# A nanobody on the strands and loops of a heavy metal RND transporter

The surface covered by this nanobody was a patch of beta strand bordered by loops, where valines lay among charged side chains and exposed backbone groups. It belonged to a heavy metal RND transporter from Hyphomicrobiales, and the sequence used may represent just one domain of that protein. Every structure and every change in binding described here came from computation, with nothing measured at the bench.

Target sequence: MPVVTLSARRLSFSLAATALLVTAGVARADIKDYELQLVKAEVNSGDTVVAVRIVNKKTGAPVPDAVVFSKRLDMAPDNMASMVAPLEPAPAAEAGVYGFKTNISHPGRWQLSVAAKLQGETGTLQGRFVVKAVP

Starting nanobody (VHH, 120 residues): QVQLQESGGGLVQAGGSLRLSCAASGRTEHIDQAAWFRQTPGKEREFVAAIYFFDGGKLYADSVKGRLTISRGNAKNTVSLQMNVLKPDDTAVYYCAAVEPGASEGSYYWGQGTQVTVSS

Predicted starting complex, target first:
Amino acid sequence: MPVVTLSARRLSFSLAATALLVTAGVARADIKDYELQLVKAEVNSGDTVVAVRIVNKKTGAPVPDAVVFSKRLDMAPDNMASMVAPLEPAPAAEAGVYGFKTNISHPGRWQLSVAAKLQGETGTLQGRFVVKAVP
Amino acid sequence: QVQLQESGGGLVQAGGSLRLSCAASGRTEHIDQAAWFRQTPGKEREFVAAIYFFDGGKLYADSVKGRLTISRGNAKNTVSLQMNVLKPDDTAVYYCAAVEPGASEGSYYWGQGTQVTVSS
């Protein structure tokens, strides 16, 4: 099913000497077609928001209905992995952005780890990002 | 309600560079991302690059990574695509696209397109 140009509808079906085979059921993208991106790699210490973006790599479209089921913010990059900041969901700044209110106790390098499920996909989208907290 | 106009296309030899520009007019205050797509005859439009206005985040198709750069233009409501080390396979009509908040895939505003031709 070589549907390489994934228009917004992604509806359909495909092919050559057997081009008559059309199945409505195989519009599934692979989890590899999506990307987690860090939003704002530098934040202030104290009360702040850290966020990630989920996007479809084939269309550029944001993914607004993912479920982030695992999240952690700690100072592992600066060898203080037991220094963990709380993360509470924040209202979306825009479609496909998943923000978390936090309190960052120390300036330095923090690691944001995220795992998400996407509607209609199998597998898990995961990412780890360094966030720099400035004084 | 948004009109997009591309410019900067043309003929260039392989290895050369072009800079495309996209100017938006109309009701642009709610546009939250812009993108470039390209299309060759007989194929569907192919995603090239996107920029997300919230934080300036960018996304590139694997085929153009490292060679093409999307950015906000100097003029208000403009987006550009710097195209370096061009290959004959980059020959296509390039379309600018813009998206409103909450829009799903397929809810893009589209420009008319600008031809890029890369000769060997």

Residues are numbered sequentially along each chain, without an antibody numbering scheme. A script chose the mutations, and each trial was built on and compared with the best design so far, called the baseline.

In the starting model, the binder's CDR2 made most of the contacts. Its Y52 rested on target R53 and V55, F54 lay against target V39, K40, A93 and E94, and D55 formed a salt bridge with target R53. Binder K58 made a backbone hydrogen bond to target Q37, and binder L59 met target V55 and K57. From outside CDR2, the binder's framework F47 covered target K58, T59 and G60, while its Q33 joined Y52 in hydrogen bonding to the G60 backbone.

## CDR2 and the surface around target R53

Trial 1 combined D32E, Y52F and F54W, for a large predicted loss. The variant could not be placed reliably on the target, so only the old contacts offered clues. Y52F removed the hydroxyl available to bond with target G60, and F54W put a larger ring beside target V39 and A93. In CDR1, D32E kept a negative charge that had sat close to target E94. The damage could not be assigned to any one mutation, and the baseline stayed.

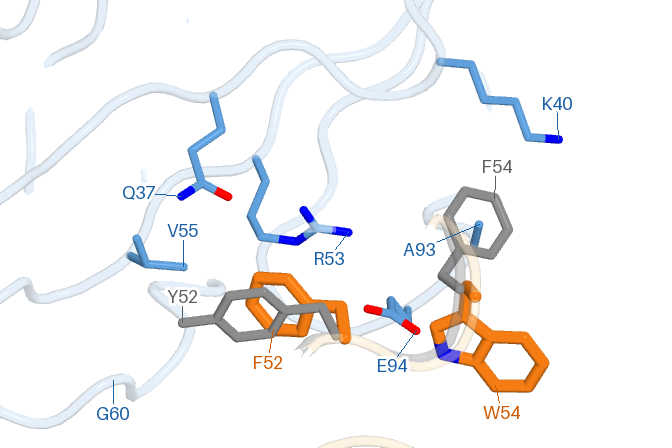
F54W and Y52F overlaid on the earlier pose near target K40, R53, V55, G60 and E94, with old side chains in gray, new ones in orange and target residues in blue. Here and below, any dashes link polar atoms that lie close in one sampled model; the text follows the consensus of the predictions, so the two can differ.

With F54R, D55M and E105W in trial 2, predicted affinity fell sharply and no dependable binding arrangement emerged. Arginine brought charge to a position that had touched target V39 and K40, while methionine could not replace D55's salt bridge to target R53. Either might have hurt, as might the bulky tryptophan at CDR3 position 105, where glutamate had made no consistent contact.

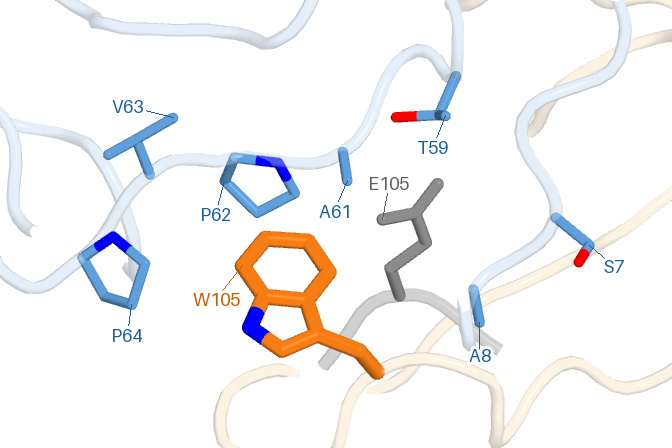
E105W superimposed on the earlier pose, beside target T59 and A61 through P64.

Trial 3 paired D55N with L59N and was predicted to be severely damaging. Asparagine is about the size of aspartate but lacks the charge that had attracted target R53. At binder position 59, it put a polar amide in place of a leucine that had rested on target V55 and K57. The resulting complex was too uncertain to interpret, and the starting design remained the baseline.

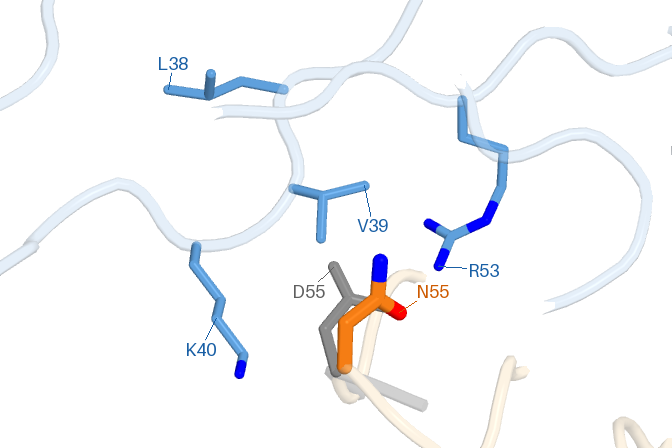
D55N placed on the earlier pose, with target L38, V39, K40 and R53.

## CDR3 and the flanks of CDR2

K58T and E105R, in trial 4, produced a predicted gain. Binder T58 kept the hydrogen bond to target Q37, as a bond made through backbone can survive a side-chain change. R105 formed a salt bridge with target D65, where the old glutamate had found no lasting partner. Reversing the charge near an aspartate was a plausible benefit, but the binder also settled into a different position, and neither mutation was tested alone. Both entered the baseline.

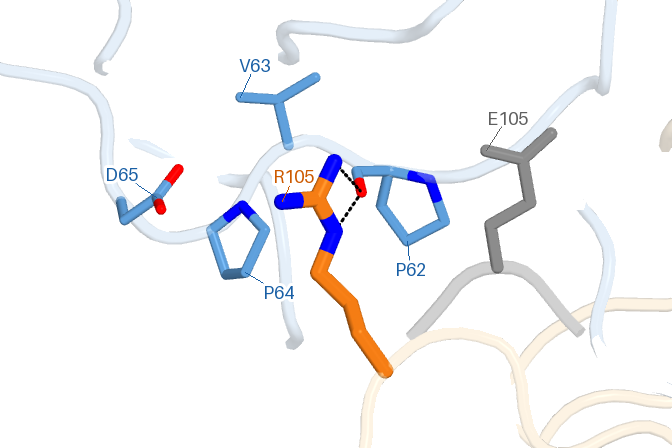
E105R near target P62, V63, P64 and D65, with the old binder overlaid on the new pose.

In trial 5, F53S and P101V were predicted to be tolerated, leaving affinity about the same. Neither original residue had engaged the target consistently. The binder moved, and its S53 made a backbone hydrogen bond to target E94, while V101 remained without a regular partner. The added bond brought no net advantage, so the pair was not kept.

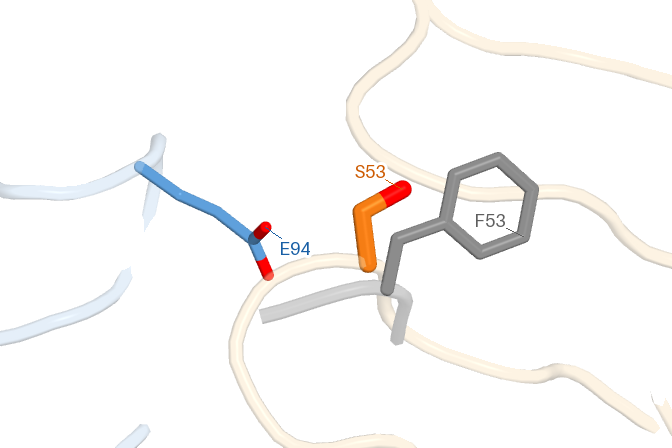
F53S beside target E94, with the old binder superimposed on the new pose.

Predicted affinity was far lower in trial 6, which introduced Y52T and F54L, and the binder's placement became uncertain. Threonine has a hydroxyl, but is probably too short to reach target G60 as tyrosine had, or to cover target R53 and V55. Leucine kept position 54 hydrophobic while removing the ring that had met target V39, A93 and E94. This trial could not separate the two effects.

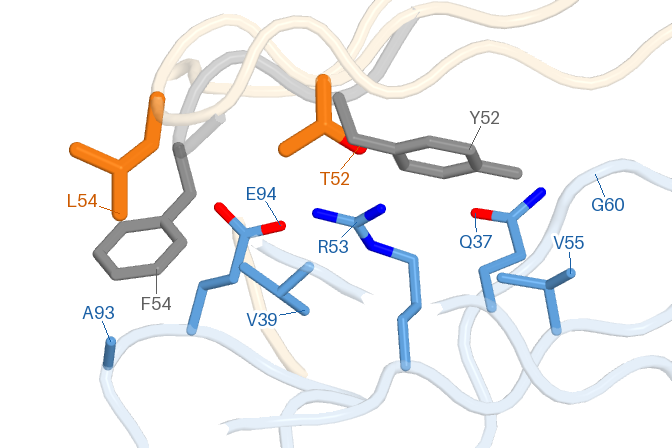
Y52T and F54L laid over the earlier pose, among target V39, R53, V55, G60, A93 and E94.

Trial 7 changed CDR3 with V99I, P101V and Y108H, and predicted affinity decreased. Binder positions 99 and 101 had no persistent target contact before or after. Y108 had only grazed target T59 and A61, and histidine lost that touch. Such small differences did not explain the result well, though the loop's own shape may have been affected.

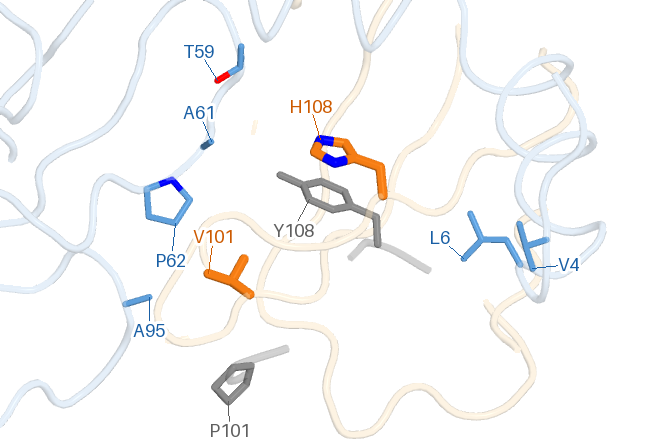
Y108H and P101V, shown with target T59, A61, P62 and A95.

F54K, D55W and Y108L brought a large predicted loss in trial 8, with no trustworthy model of the complex. As in trial 2, position 54 became positive while position 55 lost the charge that had paired with target R53. Tryptophan also added bulk near target V39, and Y108L replaced a ring that had lightly brushed the target. The CDR2 mutations were the likelier causes, although neither was isolated.

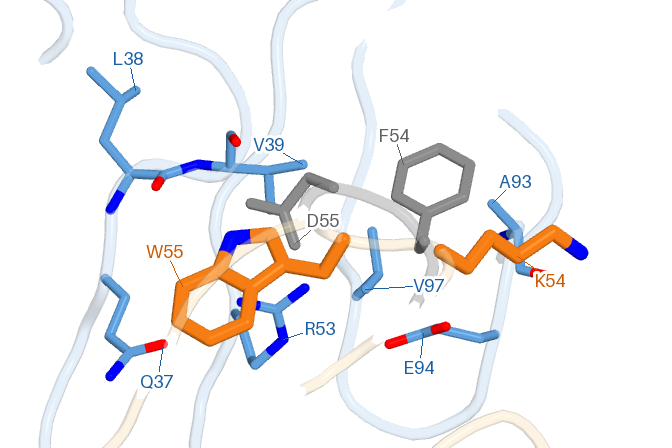
D55W and F54K overlaid on the earlier pose, near target V39, R53, A93, E94 and V97.

Trial 9 tested Y52H with R105M, a combination predicted to be strongly damaging. Histidine is aromatic but shorter than tyrosine, so it may have failed to span the distance to target G60. Methionine removed the charge behind the salt bridge to target D65. No convincing arrangement was found for this variant, and the trial 4 design remained the baseline.

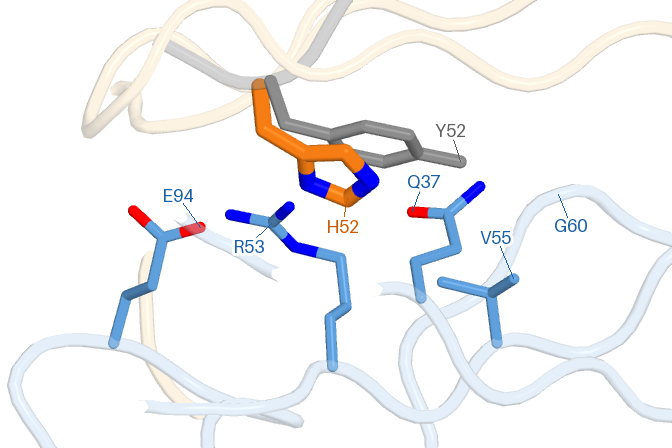
Y52H with target Q37, R53, V55, G60 and E94.

## CDR1 and the loop around target E94

D32S, S104G and G106P were predicted to be advantageous in trial 10. Binder D32 had held a negative charge near target E94, whereas the neutral serine just skimmed that residue, which plausibly relieved repulsion. Positions 104 and 106 made no sustained contact in either design, but glycine and proline alter backbone flexibility and could have contributed by reshaping CDR3. All three mutations were carried forward.

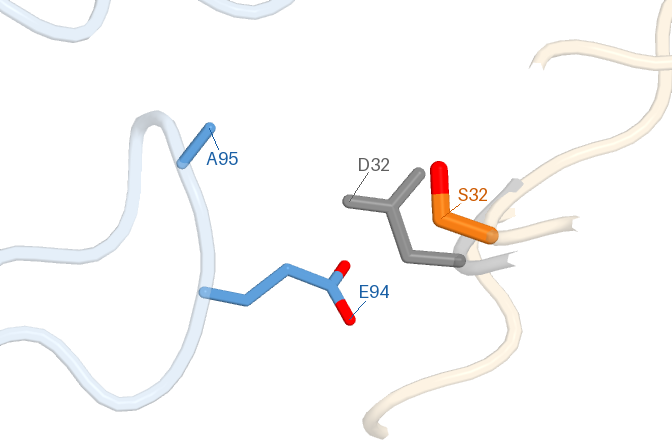
D32S next to target E94 and A95.

Trial 11 combined H30G and F54L, and predicted affinity increased. Binder position 30 stayed clear of regular target contact. At position 54, phenylalanine had by then been touching target V39, A93, E94 and V97, and leucine kept all of these except A93. An aliphatic side chain suited the valines chemically, though H30G may have shared in the gain. Both joined the baseline. Leucine's success here suggested that Y52T had been the main problem in trial 6, with the caveat that the rest of the binder had since changed.

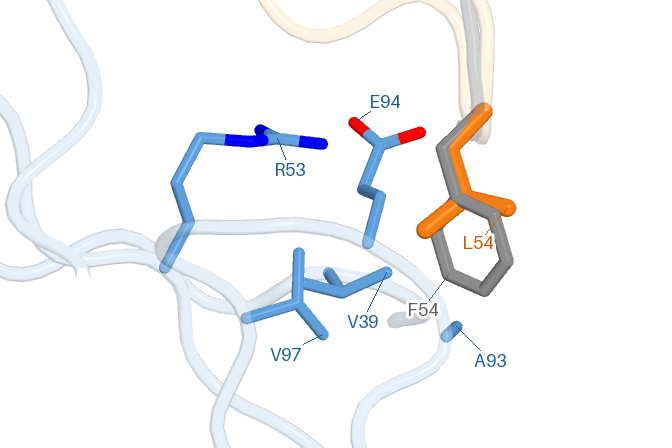
F54L among target V39, R53, A93, E94 and V97, with the old binder laid over the new pose.

Trial 12 repeated F53S and P101V on this baseline, and the result was a predicted loss. Binder F53 still lacked a consistent contact, and S53 only brushed target E94, without the hydrogen bond of trial 5. V101 sat more firmly against target A95 than proline had. These contacts did not account for the decline, but the comparison showed that a pair tolerated in one background could be costly in another.

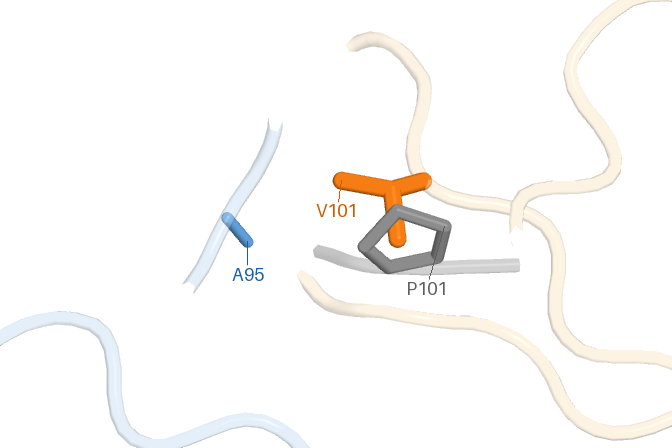
P101V beside target A95.

## Around target Q37, G60 and V39

Predicted affinity was lower with G57S and G104S in trial 13. Binder G57 had been in marginal contact with target R53, and serine extended that light contact to target Q37 and L38. G104S restored the starting residue, and both glycine and serine there just reached target P64. No contact was lost, so one possible explanation was that a loop favored the backbone angles that glycine allows. Both glycines were retained.

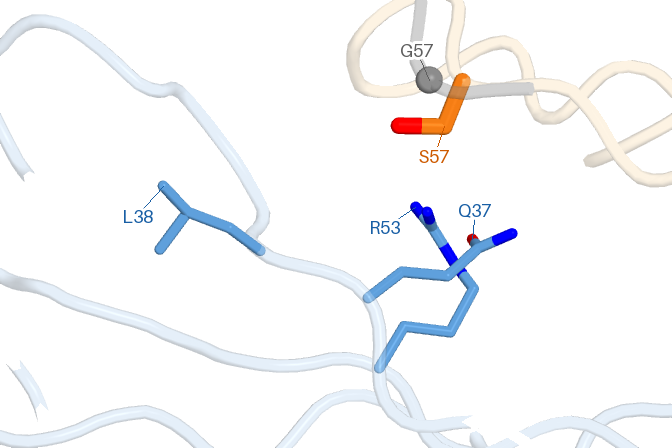
G57S near target Q37, L38 and R53.

In trial 14, Q33S and Y52F led to a decrease in predicted affinity. Binder F52 still lay on target R53 and V55, but had no hydroxyl to bond with the target G60 backbone. The shorter S33 lost glutamine's bond to that same residue. With the ring contacts preserved, the missing hydrogen bonds were the likely cost, although their separate contributions remained unknown. The baseline was unchanged.

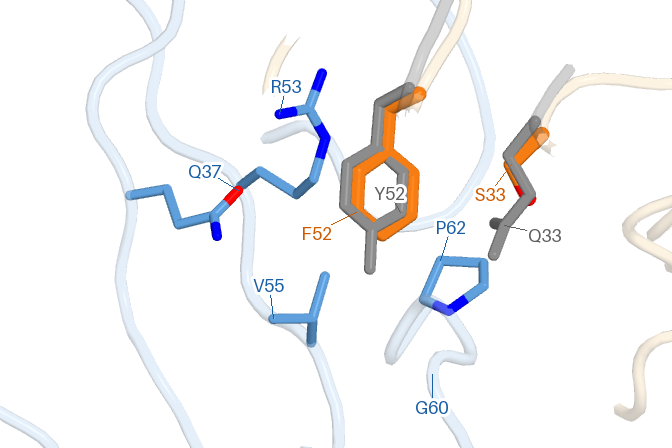
Y52F and Q33S with target Q37, R53, V55, G60 and P62.

L54V and Y108Q gave a large predicted loss in trial 15. Leucine had reached target V39, E94 and V97, but the shorter valine met only E94, leaving the hydrophobic partners behind. Glutamine at binder position 108 lost tyrosine's faint contact with target T59 and A61. Insufficient reach at position 54 seemed the stronger explanation, but Y108Q may have contributed, and neither mutation was kept.

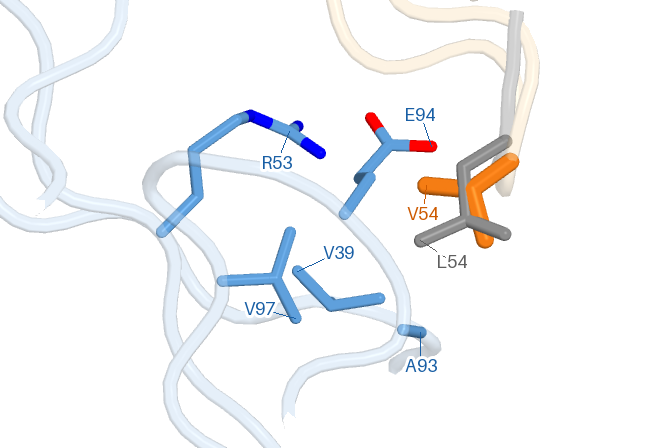
L54V among target V39, R53, A93, E94 and V97.

## The assembled interface

The best design overall came from trial 11 and carried H30G, D32S, F54L, K58T, S104G, E105R and G106P. Its interface was modelled with confidence, and its predicted affinity was far higher than that of the starting nanobody.

Final sequence: QVQLQESGGGLVQAGGSLRLSCAASGRTEGISQAAWFRQTPGKEREFVAAIYFLDGGTLYADSVKGRLTISRGNAKNTVSLQMNVLKPDDTAVYYCAAVEPGAGRPSYYWGQGTQVTVSS

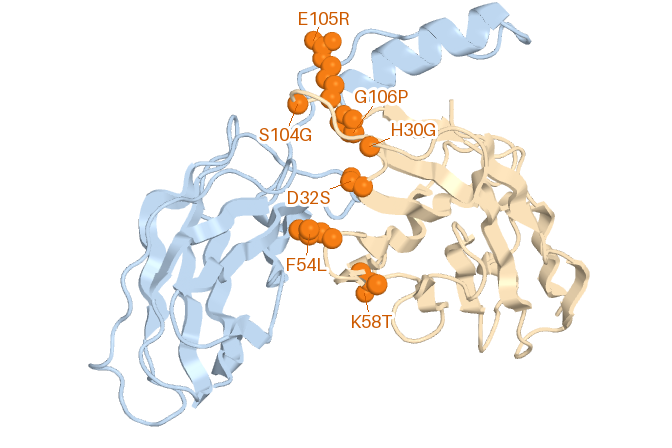
The whole final complex, with the target in pale blue, the binder in pale orange and side chains that differ from the start as orange spheres.

## What this target wants from a binder

The predictions favored an interface built around CDR2. They supported tyrosine at binder position 52, with its ring on target R53 and V55, and glutamine at 33, both bonding to the target G60 backbone. Position 54 suited a hydrophobic side chain long enough to reach target V39 and V97, with leucine in the best design. Aspartate at 55 complemented target R53, and leucine at 59 covered target V55 and K57. Binder T58 held target Q37 through a backbone bond, while the untested F47 covered target K58 through G60.

At the edges, the favored designs had a neutral residue at binder position 32, near target E94, and arginine at 105, although its salt bridge to target D65 was not among the final model's main contacts. The predictions argued against replacing binder Y52, D55 or Y108, exchanging the glycines at 57 and 104 for serine, or making position 54 positive, very bulky or as short as valine. Because mutations always came in groups, these preferences remain inferences from combinations.